Client: The target is the signal recognition particle 19 kDa protein from Pyrococcus abyssi.

Target sequence: MSKFVIWTSELDSRLSKKYGRVVPRNLAVERPSIEEIEEAAKSLGFKVLQVEREKLNPKLSGIDEDLRTYGRIIIESPYGKAKTLKIIAQKIRELRRRR

Starting nanobody: QVQLQESGGGLVQAGGSLRLSCAASGRSIILMTMGWYRQAPGKEREFVATIDPGGITYYADSVKGRFTISRDNAKNTVYLQMNSLKPEDTAVYYCAAAGRVLYGDERKRESAYQYWGQGTQVTVSS

In silico complex, binder last:
């Protein structure tokens, strides 16, 4: 089990890797909310340890306001961070299709 | 809702090989934990193997080194390659699915799996 922080920016298709995107753009999602990440993580069975809705990733310091995205979540996963982010992004896409 | 259909069962001599398939429909299995269970006559259904969304696999001790679970997400299908078959492997084999990642002994617990196939017979003769 691995414990790590996930920022909304890390799976946001609007952002470049320079500004912290970790998930490849073709697997990322547009403007994911911290609530969507939390829901996806819980639905997948990952343990959510903490949610911090107002935190801003330091890599977004100085970015245009319309590209700012807030929130981070601390989770526990059987995978490394990059794989976990891809799985969460896929789950968000699945959940959005059901809406 | 996902429907699971097993195939590939049959009669095989001890020492032989067989590959089971589990075709899923109605929903993608890419985010599901997939497993194989088996039930011999007069016995309780028992865990055989599982593969999770991240590719982590687990096997019952009785099949380790002989059986391999795998998945092809593009075909929405899970496989069980069974080598070095023994008469004790004779059973109905069931495909099972859970909609999330499973941990520890949870992987072996039938109640963790929401979807089940109807099974395919494997008979291993001496």
């Amino acid at each position: 089990m691995s414990k790590f922080v996930i920022w909304t920016s890390e799976l946001d298709s609007r952002l470049s890797k320079k500004y912290g995107r970790v998930v490849p753009r073709n697997l990322a999602v547009e403007r994911p909310s911290i609530e969507e990440i939390e829901e996806a993580a819980k639905s997948l069975g990952f343990k959510v340890l903490q949610v911090e809705r107002e935190k801003l990733n330091p890599k977004l310091s100085g970015i245009d306001e319309d590209l700012r995205t807030y929130g981070r979540i601390i989770i526990e996963s059987p995978y490394g961070k990059a794989k976990t982010l891809k799985i969460i992004a896929q789950k968000i896409r699945e959940l959005r299709r059901r809406r | 809702q996902v429907q699971l259909q097993e195939s590939g069962g049959g009669l095989v001599q001890a020492g032989g090989s067989l590959r089971l398939s589990c075709a899923a429909s109605g929903r993608s299995i890419i985010l599901m934990t997939m497993g194989w269970y088996r039930q011999a006559p007069g016995k309780e259904r028992e865990f055989v193997a599982t593969i999770d969304p991240g590719g982590i696999t687990y096997y019952a001790d009785s099949v380790k080194g002989r059986f391999t679970i795998s998945r092809d997400n593009a075909k929405n299908t899970v496989y069980l390659q069974m080598n070095s078959l023994k008469p004790e492997d004779t059973a109905v084999y069931y495909c099972a699915a859970a909609g999330r990642v499973l941990y520890g002994d949870e992987r072996k617990r039938e109640s963790a799996y929401q979807y089940w196939g109807q099974g395919t017979q494997v008979t291993v003769s001496s």

Consultant: Every structure and binding outcome here is a computed prediction, not a measurement.

Client: Numbering sequentially along each chain, would mutating the binder's D to W at position 52, R to V at 100 and Y to L at 103 hurt binding?

Consultant: Yes, it's predicted to hurt badly. Originally, D52 hydrogen-bonds to target Y79, R100 rests against target L44, and Y103 lies over target M1, G45 and P78. The variant has no reliable placement, and no single mutation can be blamed.

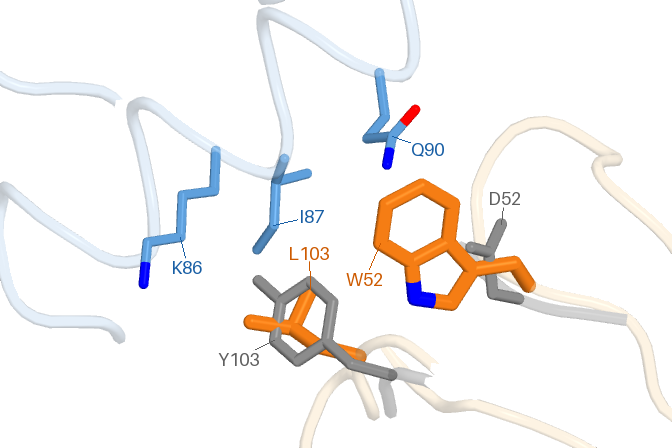
Mutations D to W at 52 and Y to L at 103, old binder overlaid on the new pose, with old side chains gray, new ones orange and target K86, I87 and Q90 blue. Each close-up shows one of several predicted models, with close polar atoms joined by dashes; the text follows the consensus of the predictions, so the two can differ.

Client: Gain, loss or neutral: S to Q at position 28, P to M at 53 and A to K at 112?

Consultant: A large predicted gain, and our new baseline. Q28 brushes target Q90, where serine has no steady contact. Proline only grazes target Y79, whereas M53 packs against L44, Y79 and I87. Position 112 stays out of contact. This round cannot divide the credit.

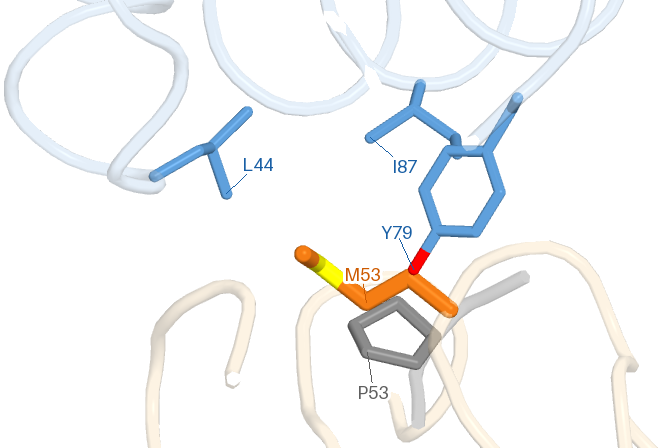
P to M at 53, with target L44, Y79 and I87.

Client: With L to G at position 31, is binding tightened or loosened?

Consultant: Greatly loosened, the prediction says. This CDR1 leucine lies against target Q90, K91 and E94, and with glycine no dependable pose emerges. Those polar helix residues have carbon-rich stems that probably suit a nonpolar partner.

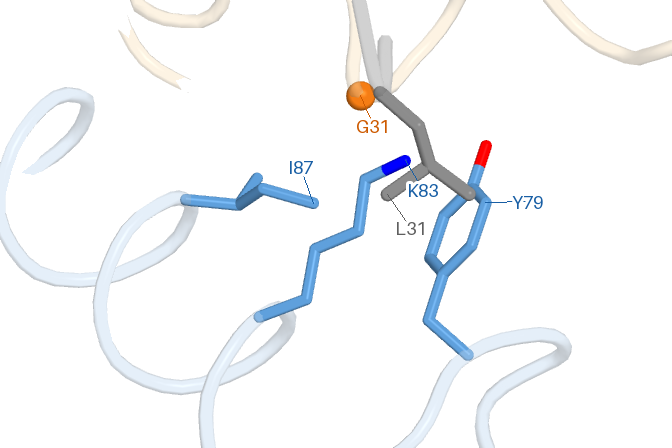
L to G at 31, old binder overlaid on the new pose, with target Y79, K83 and I87.

Client: Do I to M at position 30, L to H at 31 and G to Y at 54 make a weaker or stronger partner?

Consultant: Much weaker, as modelled. In the baseline, I30 and L31 touch target Q90, and G54's backbone hydrogen-bonds to target K83. The new pose is too uncertain to interpret, though losing leucine may contribute again.

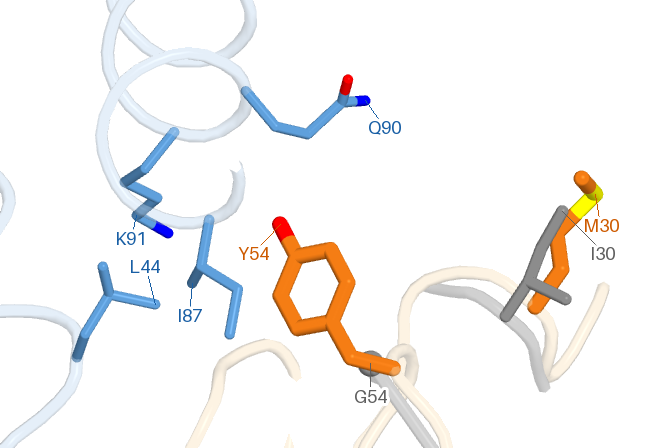
I to M at 30 and G to Y at 54, old binder overlaid on the new pose, with target L44, I87, Q90 and K91.

Client: Might Q to S at position 28, M to P at 53 and S to E at 111 weaken the binder?

Consultant: Yes, a far weaker binder is expected. S28 loses the light touch on target Q90, P53 only skims target Y79 and I87, and position 111 remains out of contact. Binder R27 also loses its salt bridge to target E94. The mutations' separate effects are unresolved here.

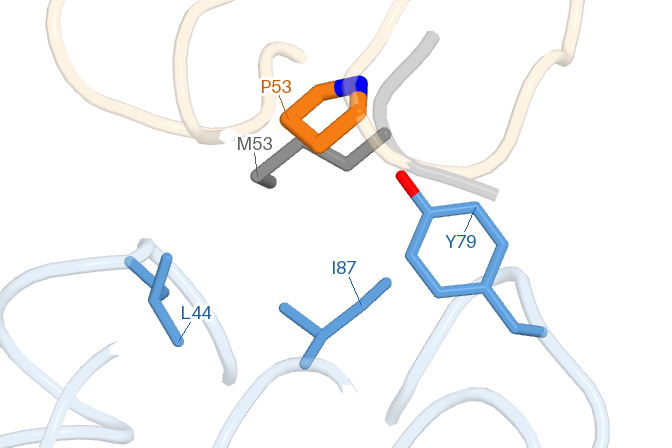
M to P at 53, with target L44, Y79 and I87.

Client: Would M to L at position 53, A to S at 98 and K to P at 108 hurt?

Consultant: Yes, it's predicted to hurt. L53 still meets target Y79 and I87, but loses L44 and the backbone hydrogen bond to Y79. Positions 98 and 108 make no steady contact before or after, though they could alter CDR3's shape.

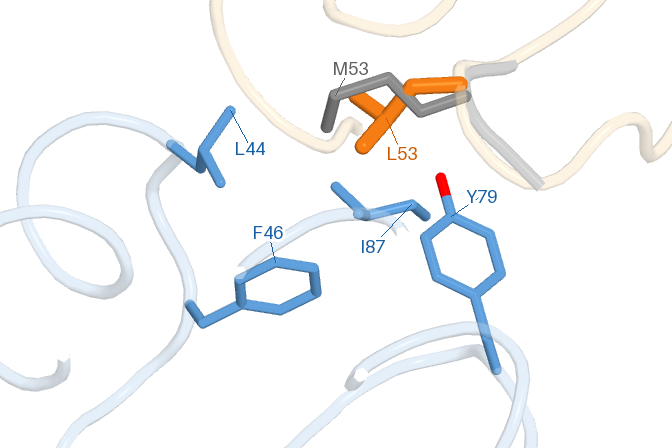
M to L at 53, with target L44, F46, Y79 and I87.

Client: How would you label R to Y at position 100: gain, loss or neutral?

Consultant: Neutral, by prediction, so the baseline keeps arginine. Both residues pack against target L44, suggesting that this CDR3 position needs surface more than charge.

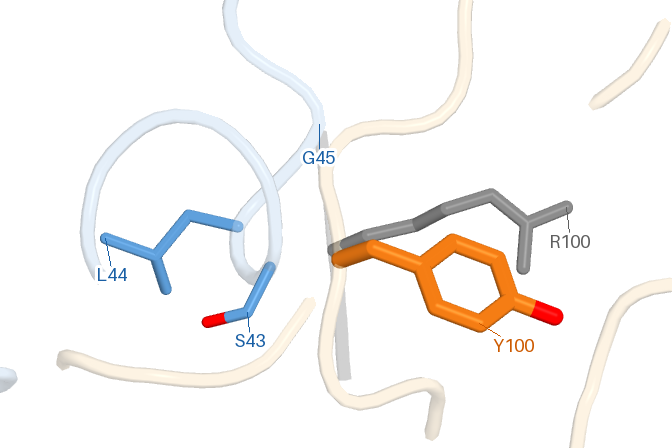
R to Y at 100, with target S43, L44 and G45.

Client: Do Q to S at position 28, M to P at 53 and E to P at 110 tighten or loosen binding?

Consultant: Loosen it, going by the prediction. Again S28 misses target Q90, P53 only grazes target Y79 and I87, and binder R27 and L31 lose their salt bridge and packing with target E94. Neither residue at 110 makes steady contact.

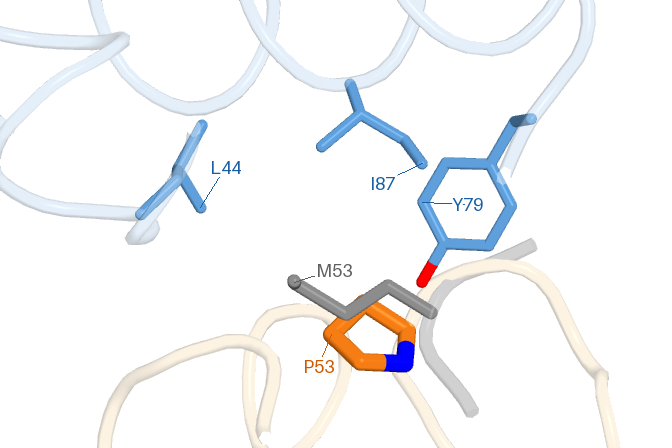
M to P at 53, with target L44, Y79 and I87.

Client: Is the variant with Y to D at position 103 a weaker or stronger partner?

Consultant: Apparently neither, as computed, and tyrosine stays. Aspartate gives up the packing on target M1 and P78 and the hydrogen bond to G45's backbone. Those contacts seem dispensable, however useful they look.

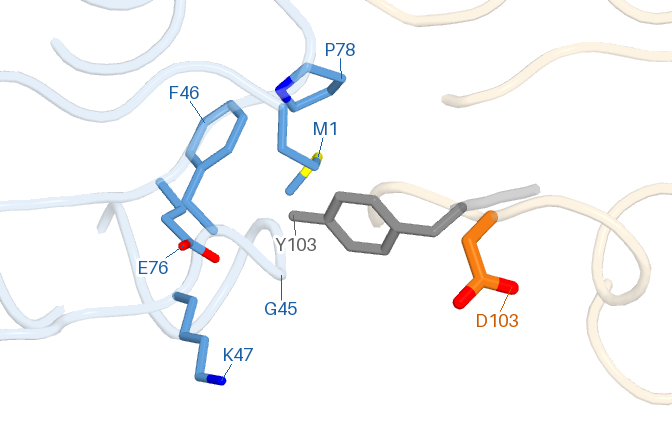
Y to D at 103, with target residues including M1, G45 and P78.

Client: I wonder whether L to N at position 31, D to Y at 52 and G to S at 99 weaken binding.

Consultant: Yes, predicted binding is far weaker. The mutations replace L31 against the target helix, D52 against target Y79, and a glycine brushing target S43 and L44. Without a trustworthy new pose, the cause stays open.

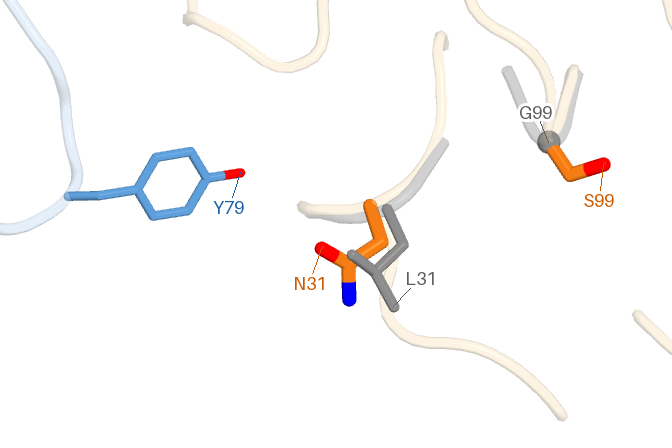
L to N at 31 and G to S at 99, old binder overlaid on the new pose, with target Y79.

Client: Would R to M at position 100 hurt how the binder sticks?

Consultant: Yes, it's expected to hurt. Arginine's packing on target L44 gives way to glancing contacts with S43, L44 and G45, and binder M53 and Y103 lose hydrogen bonds, though others form elsewhere. Perhaps methionine lacks the broad, flat group that arginine and tyrosine offer.

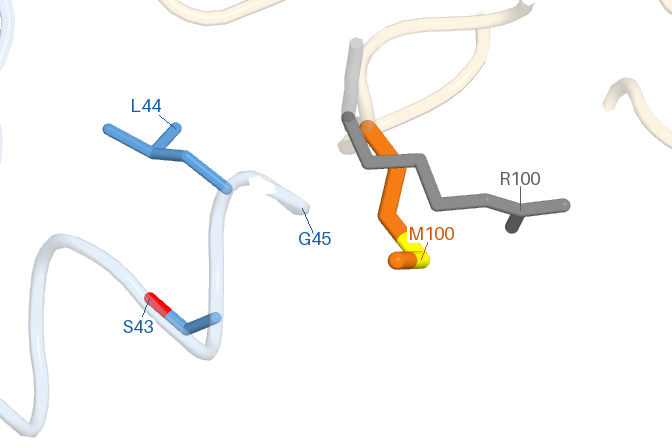
R to M at 100, with target S43, L44 and G45.

Client: Gain, loss or neutral for M to P at position 53 alone?

Consultant: A predicted gain, and it becomes the baseline. Of methionine's target partners, L44, Y79 and I87, proline keeps only I87. However, binder G54 gains a backbone hydrogen bond to target Y79, and binder V101 now packs there too. Proline may hold CDR2 in a favorable shape.

This suggests Q28 matters in round two's gain: both losing rounds that restore proline also remove that glutamine, although each carries a further mutation.

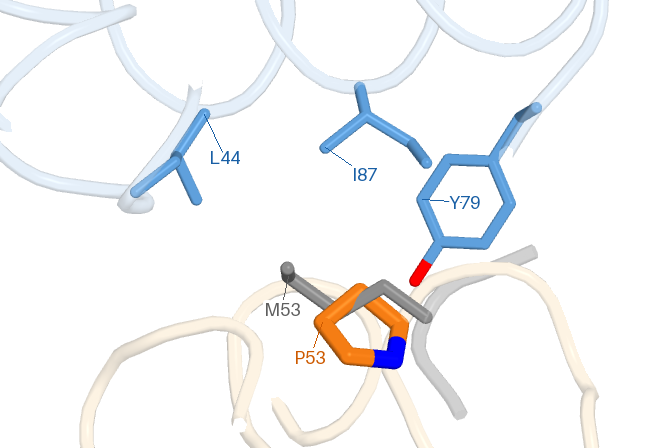
M to P at 53, with target L44, Y79 and I87.

Client: With V to L at position 101, is binding tightened or loosened?

Consultant: Slightly tightened, as modelled, so leucine joins the baseline. It keeps valine's backbone hydrogen bond with target L44 and packing on F46 and Y79, while adding packing on L44 and P78. The longer side chain probably fills this hydrophobic patch better.

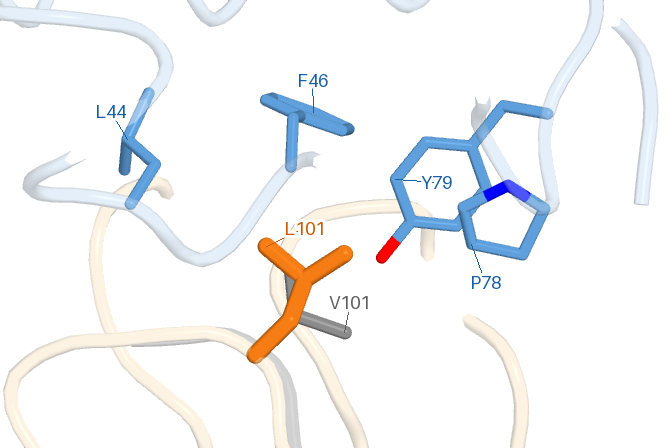
V to L at 101, with target L44, F46, P78 and Y79.

Client: Does R to N at position 100 give a weaker or stronger partner?

Consultant: Much weaker, the prediction indicates. Where arginine rests on target L44, asparagine merely skims S43 and L44. Binder Q28 also loses a hydrogen bond to target Q90, and binder P53 its packing on target I87. Asparagine is probably too short and polar here.

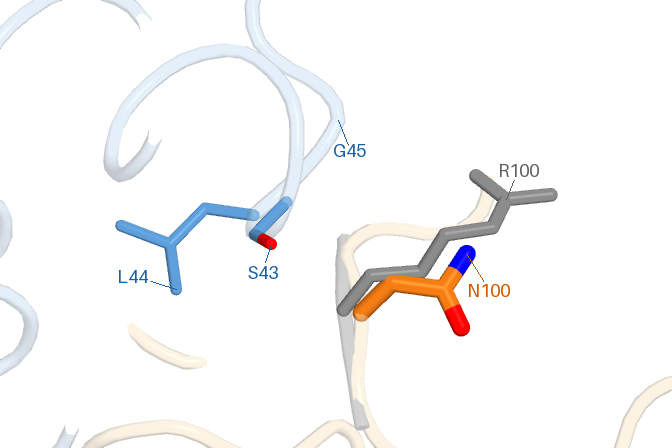
R to N at 100, with target S43, L44 and G45.

Client: Can you tell me if P to V at position 53, G to F at 54 and R to N at 100 weaken the binder?

Consultant: Yes, it's predicted to be far weaker. In the baseline, P53 meets target I87, G54 hydrogen-bonds to target Y79 and K83, and R100 meets target L44. The variant cannot be placed with confidence. Asparagine alone is damaging, so this says little about the other mutations.

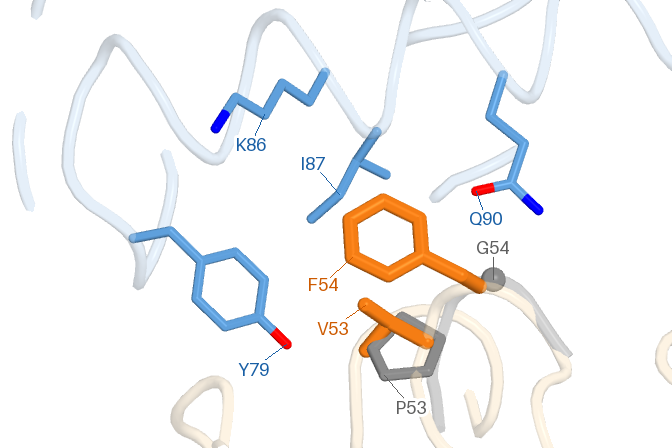
P to V at 53 and G to F at 54, old binder overlaid on the new pose, with target Y79, K86, I87 and Q90.

Client: Which design comes out best overall?

Consultant: The one carrying S to Q at position 28, V to L at 101 and A to K at 112. It is predicted to bind far better than the start, with a confidently modelled interface.

Final sequence: QVQLQESGGGLVQAGGSLRLSCAASGRQIILMTMGWYRQAPGKEREFVATIDPGGITYYADSVKGRFTISRDNAKNTVYLQMNSLKPEDTAVYYCAAAGRLLYGDERKRESKYQYWGQGTQVTVSS

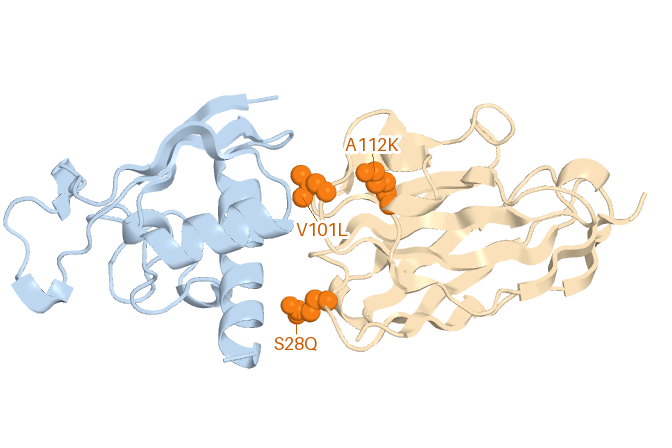
The final complex, target pale blue and binder pale orange, with side chains that differ from the start as orange spheres.

Client: What does this target want from a binder?

Consultant: Along the target helix, the predictions favor a CDR1 with nonpolar L31 against Q90, K91 and E94, glutamine at 28 hydrogen-bonding to Q90, and arginine at 27 pairing with E94.

In CDR2, they favor proline over methionine at 53, against target I87. Binder D52, G54 and I56 gather around target Y79, though none is tested alone.

In CDR3, they favor arginine or tyrosine at 100 against target L44 and, slightly, leucine over valine at 101. Binder Y103 appears replaceable, and K112 has no evident interface role.

They argue against glycine at 31 and methionine or asparagine at 100. Bulky aromatics at 52 or 54 also look risky, though that evidence comes only from combined mutations.